The target is a bacterial putative addiction module antidote protein.

Target sequence: MKRTKSFRKSLIKSLKDPVEAAGYLNAVLAEGDVALLLEALRDVAEAQRGIARLARRAKLNRANLYQMLSAHGNPRVHSLESVLKAFGLKIGVLPDPKSTHHRKAA

Starting minibinder sequence: MSRYTLFVAIYEADPETGRLVREIGRDTTEVSEKEVTFEVPVSKNATKLVVFAIFREKDKVIDKARIELPIISLQ

A model of the two together, with the target as the first chain:
Amino acid sequence: MKRTKSFRKSLIKSLKDPVEAAGYLNAVLAEGDVALLLEALRDVAEAQRGIARLARRAKLNRANLYQMLSAHGNPRVHSLESVLKAFGLKIGVLPDPKSTHHRKAA
Amino acid sequence: MSRYTLFVAIYEADPETGRLVREIGRDTTEVSEKEVTFEVPVSKNATKLVVFAIFREKDKVIDKARIELPIISLQ
């Protein structure tokens, strides 16, 4: 009954909205796992018509962008900023709740 | 058995537009069963939640989902 590609298609469709994309990416960033972040960025790129179009909008070499977003990628901050800007997003910094006595339990 | 983990991030969402309003909870838990339970604080007037879920075997993502959940009985 429950199919991975059915749930995945619904997720991808939602990521066309920058607010949804930001929520998804920020949730993944909170895990602190770079490989997971790169996968999430590929999901957003798929929602917004693929990596080839993303490369044009971000003014990045297509081959470098594929490599940057691969499982083994390690994007430079400037490249990440360019990609996020192409998605209609920007980098922000917030206090980390885990750095206070309130931790993740709110 | 392999080690399975489930990451969830839970948002309140606007019932008319479906857009995310704010994150109200997140957690990562080890799972070996069909059901996992999360408790989250929901604002008094909330009517819709959005859950992002990422399921991993060891460190490999094997499933991911976005699920909308209505909050019934808000009358």

All structures and binding outcomes described here are computed predictions, not measurements.

## Step 1: F52Y and K64L

Two binder residues change together. F52, on strand 3, packs against target L11 and Y24. K64, on strand 4, forms salt bridges with target E39 and D43, packs against L11 and lies near the like-charged R8.

The variant scores below the starting design, which remains the baseline. It has no reliably modelled pose. Lost salt bridges or a hydroxyl in a hydrophobic contact could be responsible, but the effects cannot be separated.

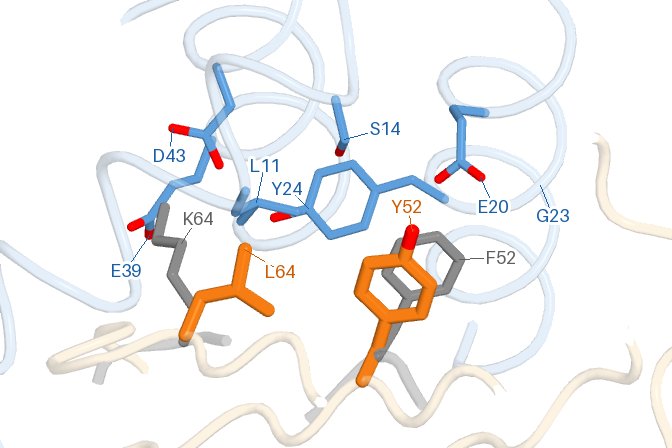
K64L and F52Y laid onto the earlier design's pose near target L11, Y24, E39 and D43, with old side chains gray, new ones orange and target residues blue. Only one of the repeated predictions is pictured each time, with dashes for its possible hydrogen bonds; the text goes by what most predictions agree on, which may be fewer bonds.

## Step 2: K64Q

Binder K64, the partner of target E39 and D43, now changes alone to glutamine.

The predicted effect is negative, and the swap is dropped. The pose is again uncertain. Glutamine is long and polar but neutral, suggesting that this acidic patch prefers a positive charge.

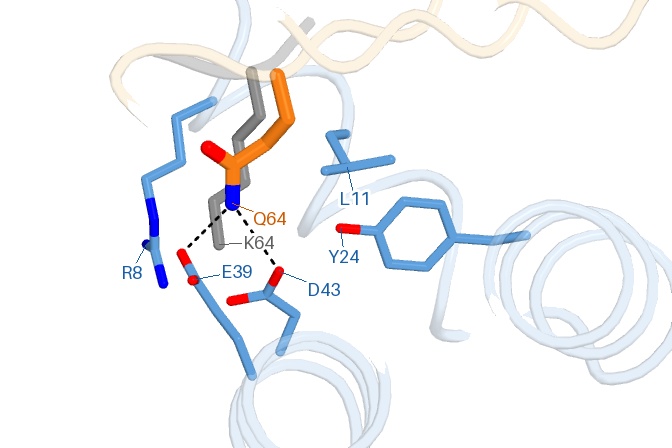
K64Q with target R8, L11, Y24, E39 and D43.

## Step 3: D27P

Binder D27, on strand 2, only grazes target K104 before its swap to proline.

The variant scores about level with the baseline and is not kept. Proline can disrupt a strand by removing a backbone hydrogen-bond donor, but without a dependable pose its structural effect here is unclear.

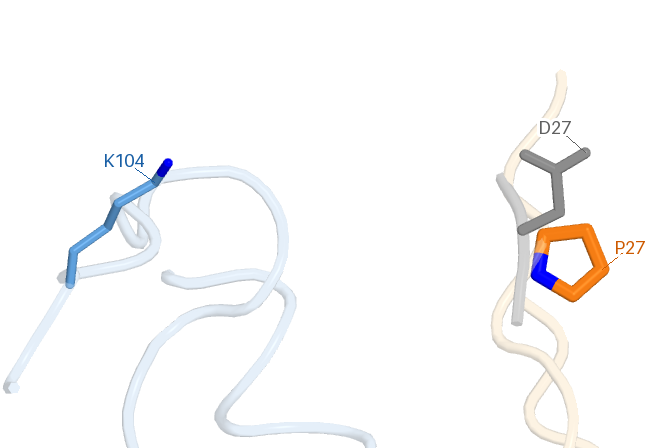
D27P with target K104.

## Step 4: Y11F

Binder Y11, on strand 1, lies against target G23 and hydrogen-bonds to its backbone. Phenylalanine keeps the ring and removes the hydroxyl.

This design comes out far ahead in the prediction and becomes the baseline. F11 packs against both G23 and A27, while binder R26 gains contact with A27 and a salt bridge to target E31. Glycine and alanine leave a shallow, largely nonpolar patch on the helix, which probably suits a plain ring better than one whose hydroxyl must give up water to bind.

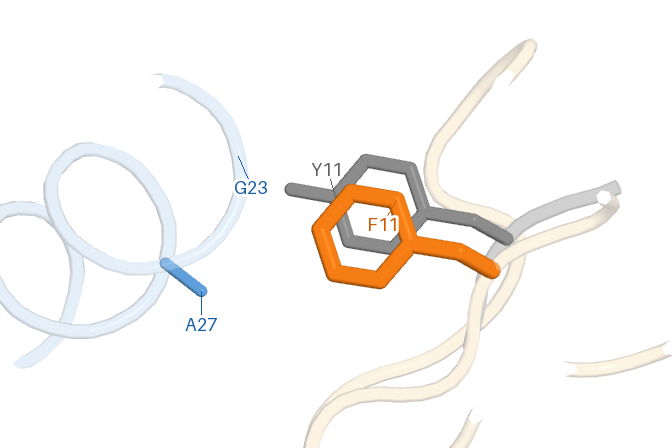
Y11F with target G23 and A27.

## Step 5: F11E and R66K

Binder F11, which covers target G23 and A27, becomes glutamate. On strand 4, R66 becomes lysine; the arginine packs against target L11 and S14 and forms a salt bridge with E20.

The pair scores far below the baseline and is discarded. No trustworthy pose emerges. A charge on the nonpolar patch is plausibly costly, though this step cannot assign the loss to either swap.

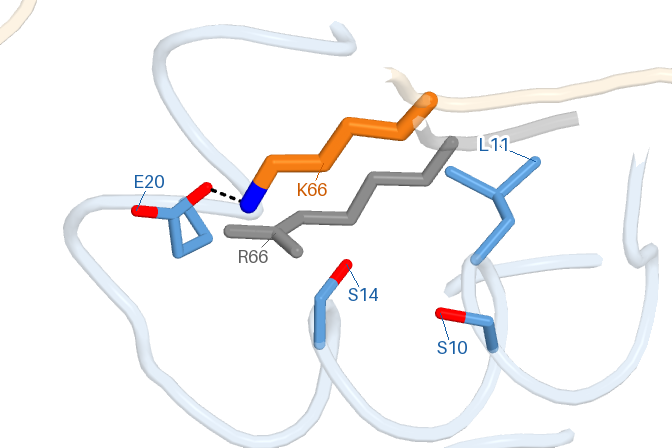
R66K with target S10, L11, S14 and E20.

## Step 6: F52I

Isoleucine replaces binder F52, the ring resting against target L11 and Y24.

The predicted effect is roughly neutral, so F52 stays. I52 reaches the same residues, and backbone hydrogen bonds appear between binder L20 and target E20 and between binder R66 and target F7. Hydrophobic bulk seems sufficient at position 52, with no clear need for an aromatic ring.

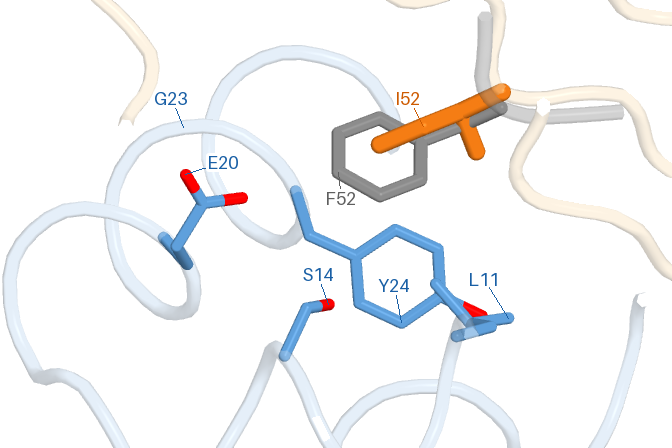
F52I with target L11, S14, E20, G23 and Y24.

## Step 7: R66K

Binder R66, which meets target L11, S14 and E20, changes to lysine on its own.

The variant falls far behind in the prediction and is set aside. K66 retains those contacts, including the salt bridge. Elsewhere, binder R26 loses target A27 and its salt bridge to E31, and binder I67 loses target F7. Arginine's reach and flat guanidinium group may hold the binder in an alignment that charge alone cannot maintain. This swap could by itself account for the result of step 5.

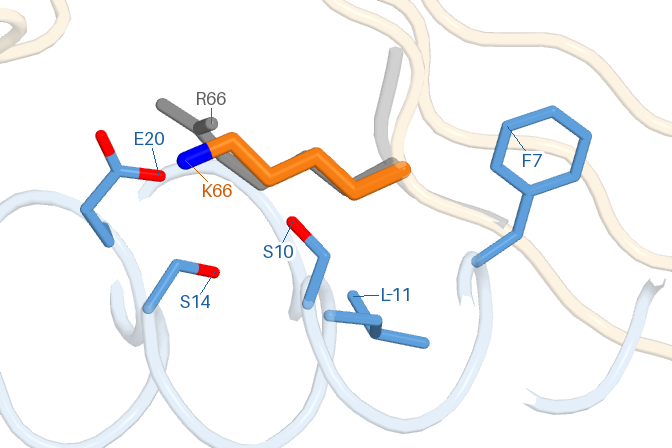
R66K with target F7, S10, L11, S14 and E20.

## Step 8: F11Q

Glutamine takes the place of binder F11 over target G23 and A27.

It scores below the baseline, and F11 is retained. Q11 hydrogen-bonds to the G23 backbone, as tyrosine did, but gives up the ring's packing. Binder R19 also loses its salt bridge to target D17, and binder R26 its contact with A27. Nonpolar coverage appears to be worth more here than a hydrogen bond.

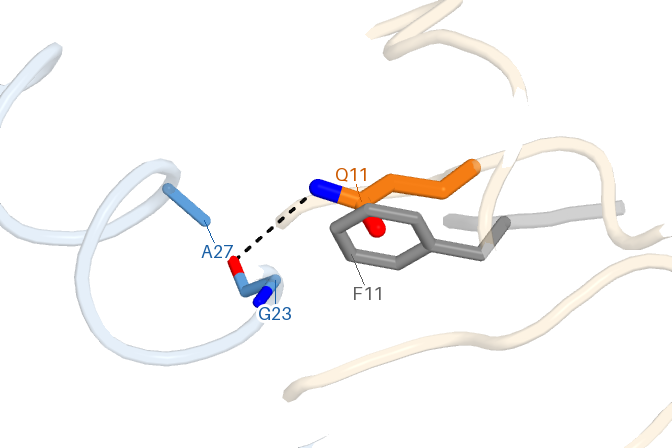
F11Q with target G23 and A27.

## Step 9: E33G

Binder E33, a loop residue with no persistent target contact, becomes glycine.

The predicted effect is positive, and the swap joins the baseline. G33 makes no lasting contact either, so the interface does not explain the gain. Glycine may ease the loop's geometry, or removing a negative charge may help against an acidic target face.

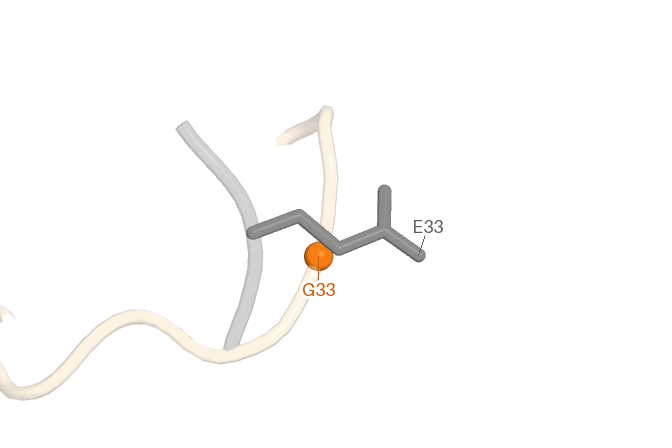
E33G, with no target residue close enough to be drawn.

## Step 10: F7Q

Binder F7, on strand 1, packs against target A27, V28, E31 and L36. It is swapped for glutamine.

The design scores far below the baseline and is not carried forward. Q7 trades that packing for a hydrogen bond to the A27 backbone. Binder A9 and F52 pick up target A27 and G23, respectively, but R26 loses A27, I54 loses Y24 and R56 loses L36. The ring probably acts as a hydrophobic anchor that also positions its neighbors.

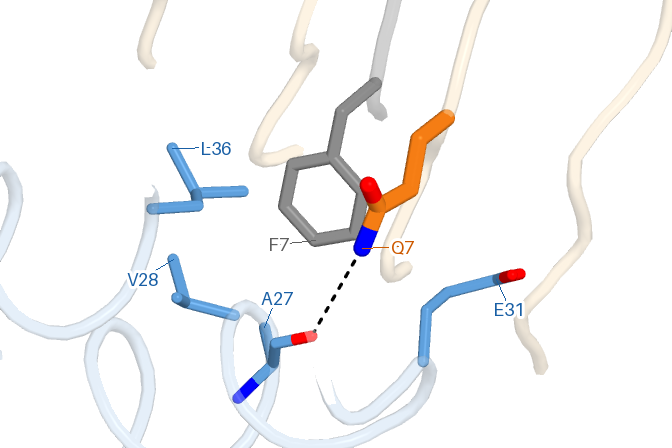
F7Q with target A27, V28, E31 and L36.

## Step 11: E23Q and E35T

Two binder glutamates become neutral residues. E23, on strand 2, just brushes target A27, and E35, in a loop, has no stable contact with the target.

Together the swaps come out ahead in the prediction, and both enter the baseline. Q23 still only brushes A27, and T35 remains uninvolved, so contacts offer no explanation. Weaker long-range repulsion from the target's acidic residues is one possibility, but neither swap can be credited individually.

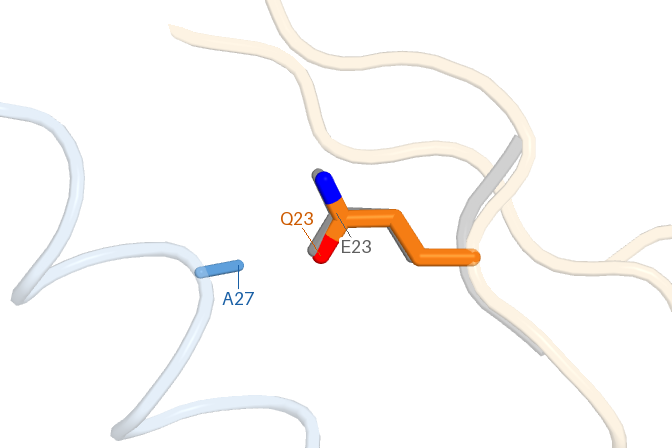
E23Q with target A27.

## Step 12: L20I

Binder L20, a loop residue lying against target E20, changes to its isomer isoleucine.

The variant scores above the baseline and replaces it. I20 packs against target V19 as well as E20, and makes a backbone hydrogen bond to E20. A similar bond brought no net gain in step 6, so the fit of the branched side chain against V19 may matter more.

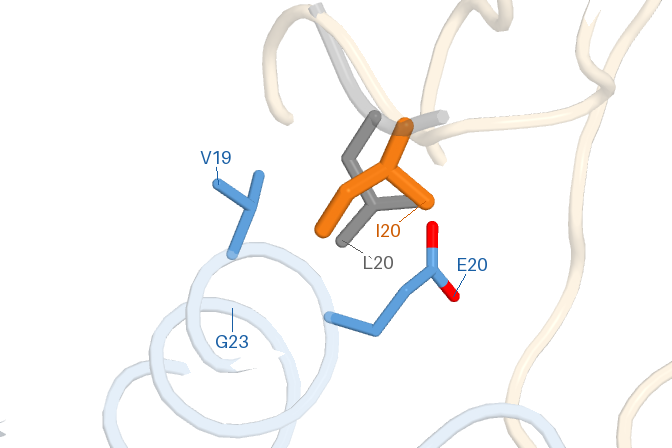
L20I with target V19, E20 and G23.

## Step 13: F7Y and F11H

Both binder rings become more polar. F7 occupies the site formed by target A27, V28, E31 and L36, while F11 now rests mainly on G23.

The predicted effect is strongly negative, and neither swap is kept. Y7 hydrogen-bonds to the A27 backbone and still touches A27 and E31, but loses V28 and L36. H11 scarcely reaches G23 and A27. Contacts shift nearby, with binder I20 moving from target V19 to G23 and binder R26 losing A27 and its salt bridge to E31. Each swap's share is unknown, but the result fits a preference for nonpolar rings.

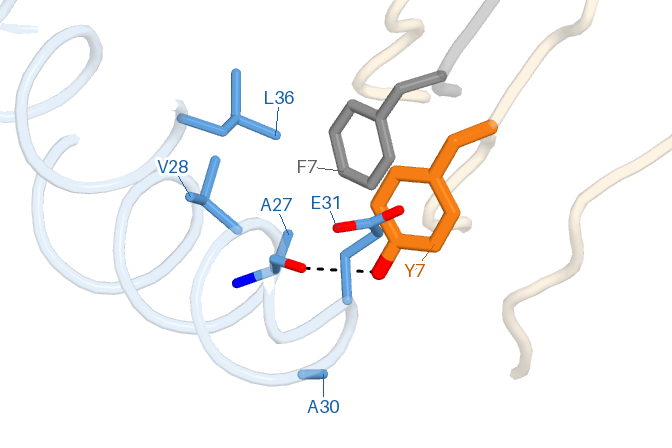
F7Y with target A27, V28, A30, E31 and L36.

## Step 14: K64Y

In the current baseline, binder K64 packs against target R8, L11 and D43 and forms salt bridges with E39 and D43. Tyrosine replaces it.

This variant ends up far behind in the prediction, so K64 stays. Its pose cannot be placed with confidence. Tyrosine cannot form the salt bridges, and its rigid ring may fit poorly where a flexible chain lay.

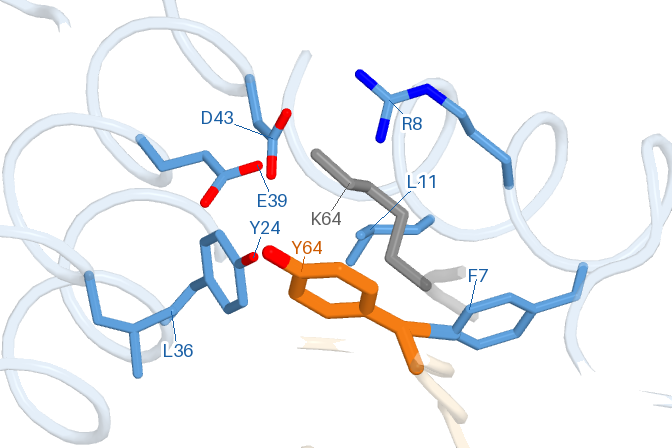
K64Y with target F7, R8, L11, Y24, L36, E39 and D43.

## Step 15: K64G

Glycine removes the binder K64 side chain, which runs past target R8 and L11 to E39 and D43.

The design scores below the baseline and is dropped. G64 has only marginal contact with R8 and L11. Binder D63 gains a salt bridge to R8, and binder R66 reaches target S10, but these apparently do not make up for the lysine's salt bridges and packing.

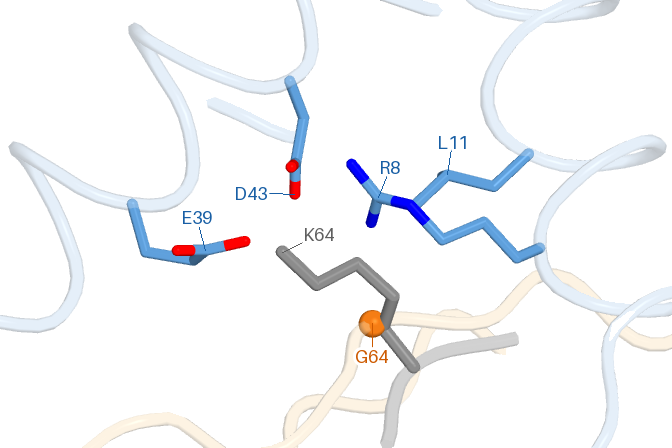
K64G with target R8, L11, E39 and D43.

## Step 16: K64D

Aspartate reverses the charge of binder K64, which sits between the target's basic R8 and acidic E39 and D43.

The predicted effect is large and negative, leaving the baseline unchanged. D64 forms a salt bridge with R8 and touches L11, but faces like charges at E39 and D43. Every replacement tried here removes the positive charge and fares worse, suggesting that complementing the acidic pair matters more than accommodating R8.

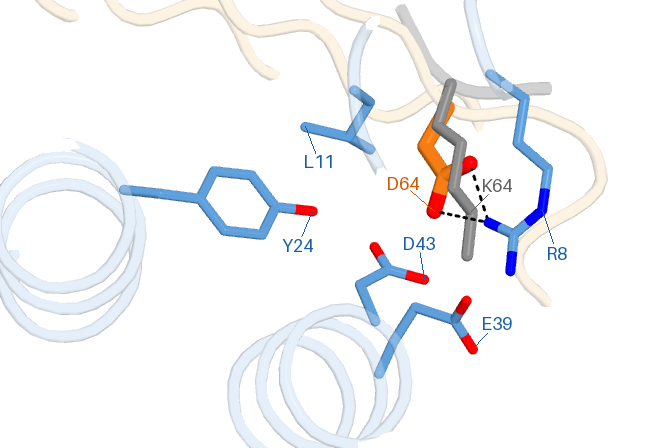
K64D with target R8, L11, Y24, E39 and D43.

## Final design and target preferences

The best design is the baseline established in step 12, carrying Y11F, L20I, E23Q, E33G and E35T. It scores far above the starting design, and its interface is predicted with confidence.

Final sequence: MSRYTLFVAIFEADPETGRIVRQIGRDTTEVSGKTVTFEVPVSKNATKLVVFAIFREKDKVIDKARIELPIISLQ

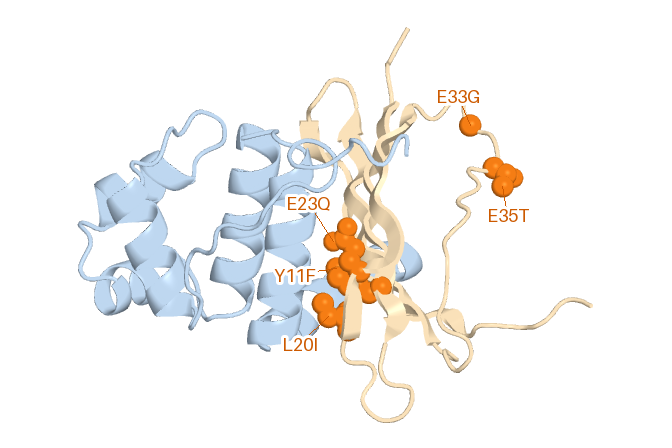
The final complex, with the target pale blue, the binder pale orange and side chains that differ from the start as orange spheres.

The predictions favor a hydrophobic center laid across the target's helices. Phenylalanine is preferred at binder position 7, against target A27, V28 and L36, and at position 11, over G23. Position 52 accepts phenylalanine or isoleucine against target L11 and Y24, and isoleucine is favored over leucine at position 20, beside target V19 and E20.

Around this center, the predictions favor basic residues facing the target's acids: lysine at binder position 64 for E39 and D43, and arginine rather than lysine at 66 for E20. Binder R19, R26 and R56 extend the pattern by pairing with target D17, E31 and D33, although they are not varied here. Removing peripheral binder glutamates also accompanies predicted gains, for reasons that remain uncertain.

The changes to avoid, according to the predictions, are polar side chains at binder positions 7 and 11, even when they offer a hydrogen bond, neutral or acidic residues at 64, and the seemingly conservative swap to lysine at 66.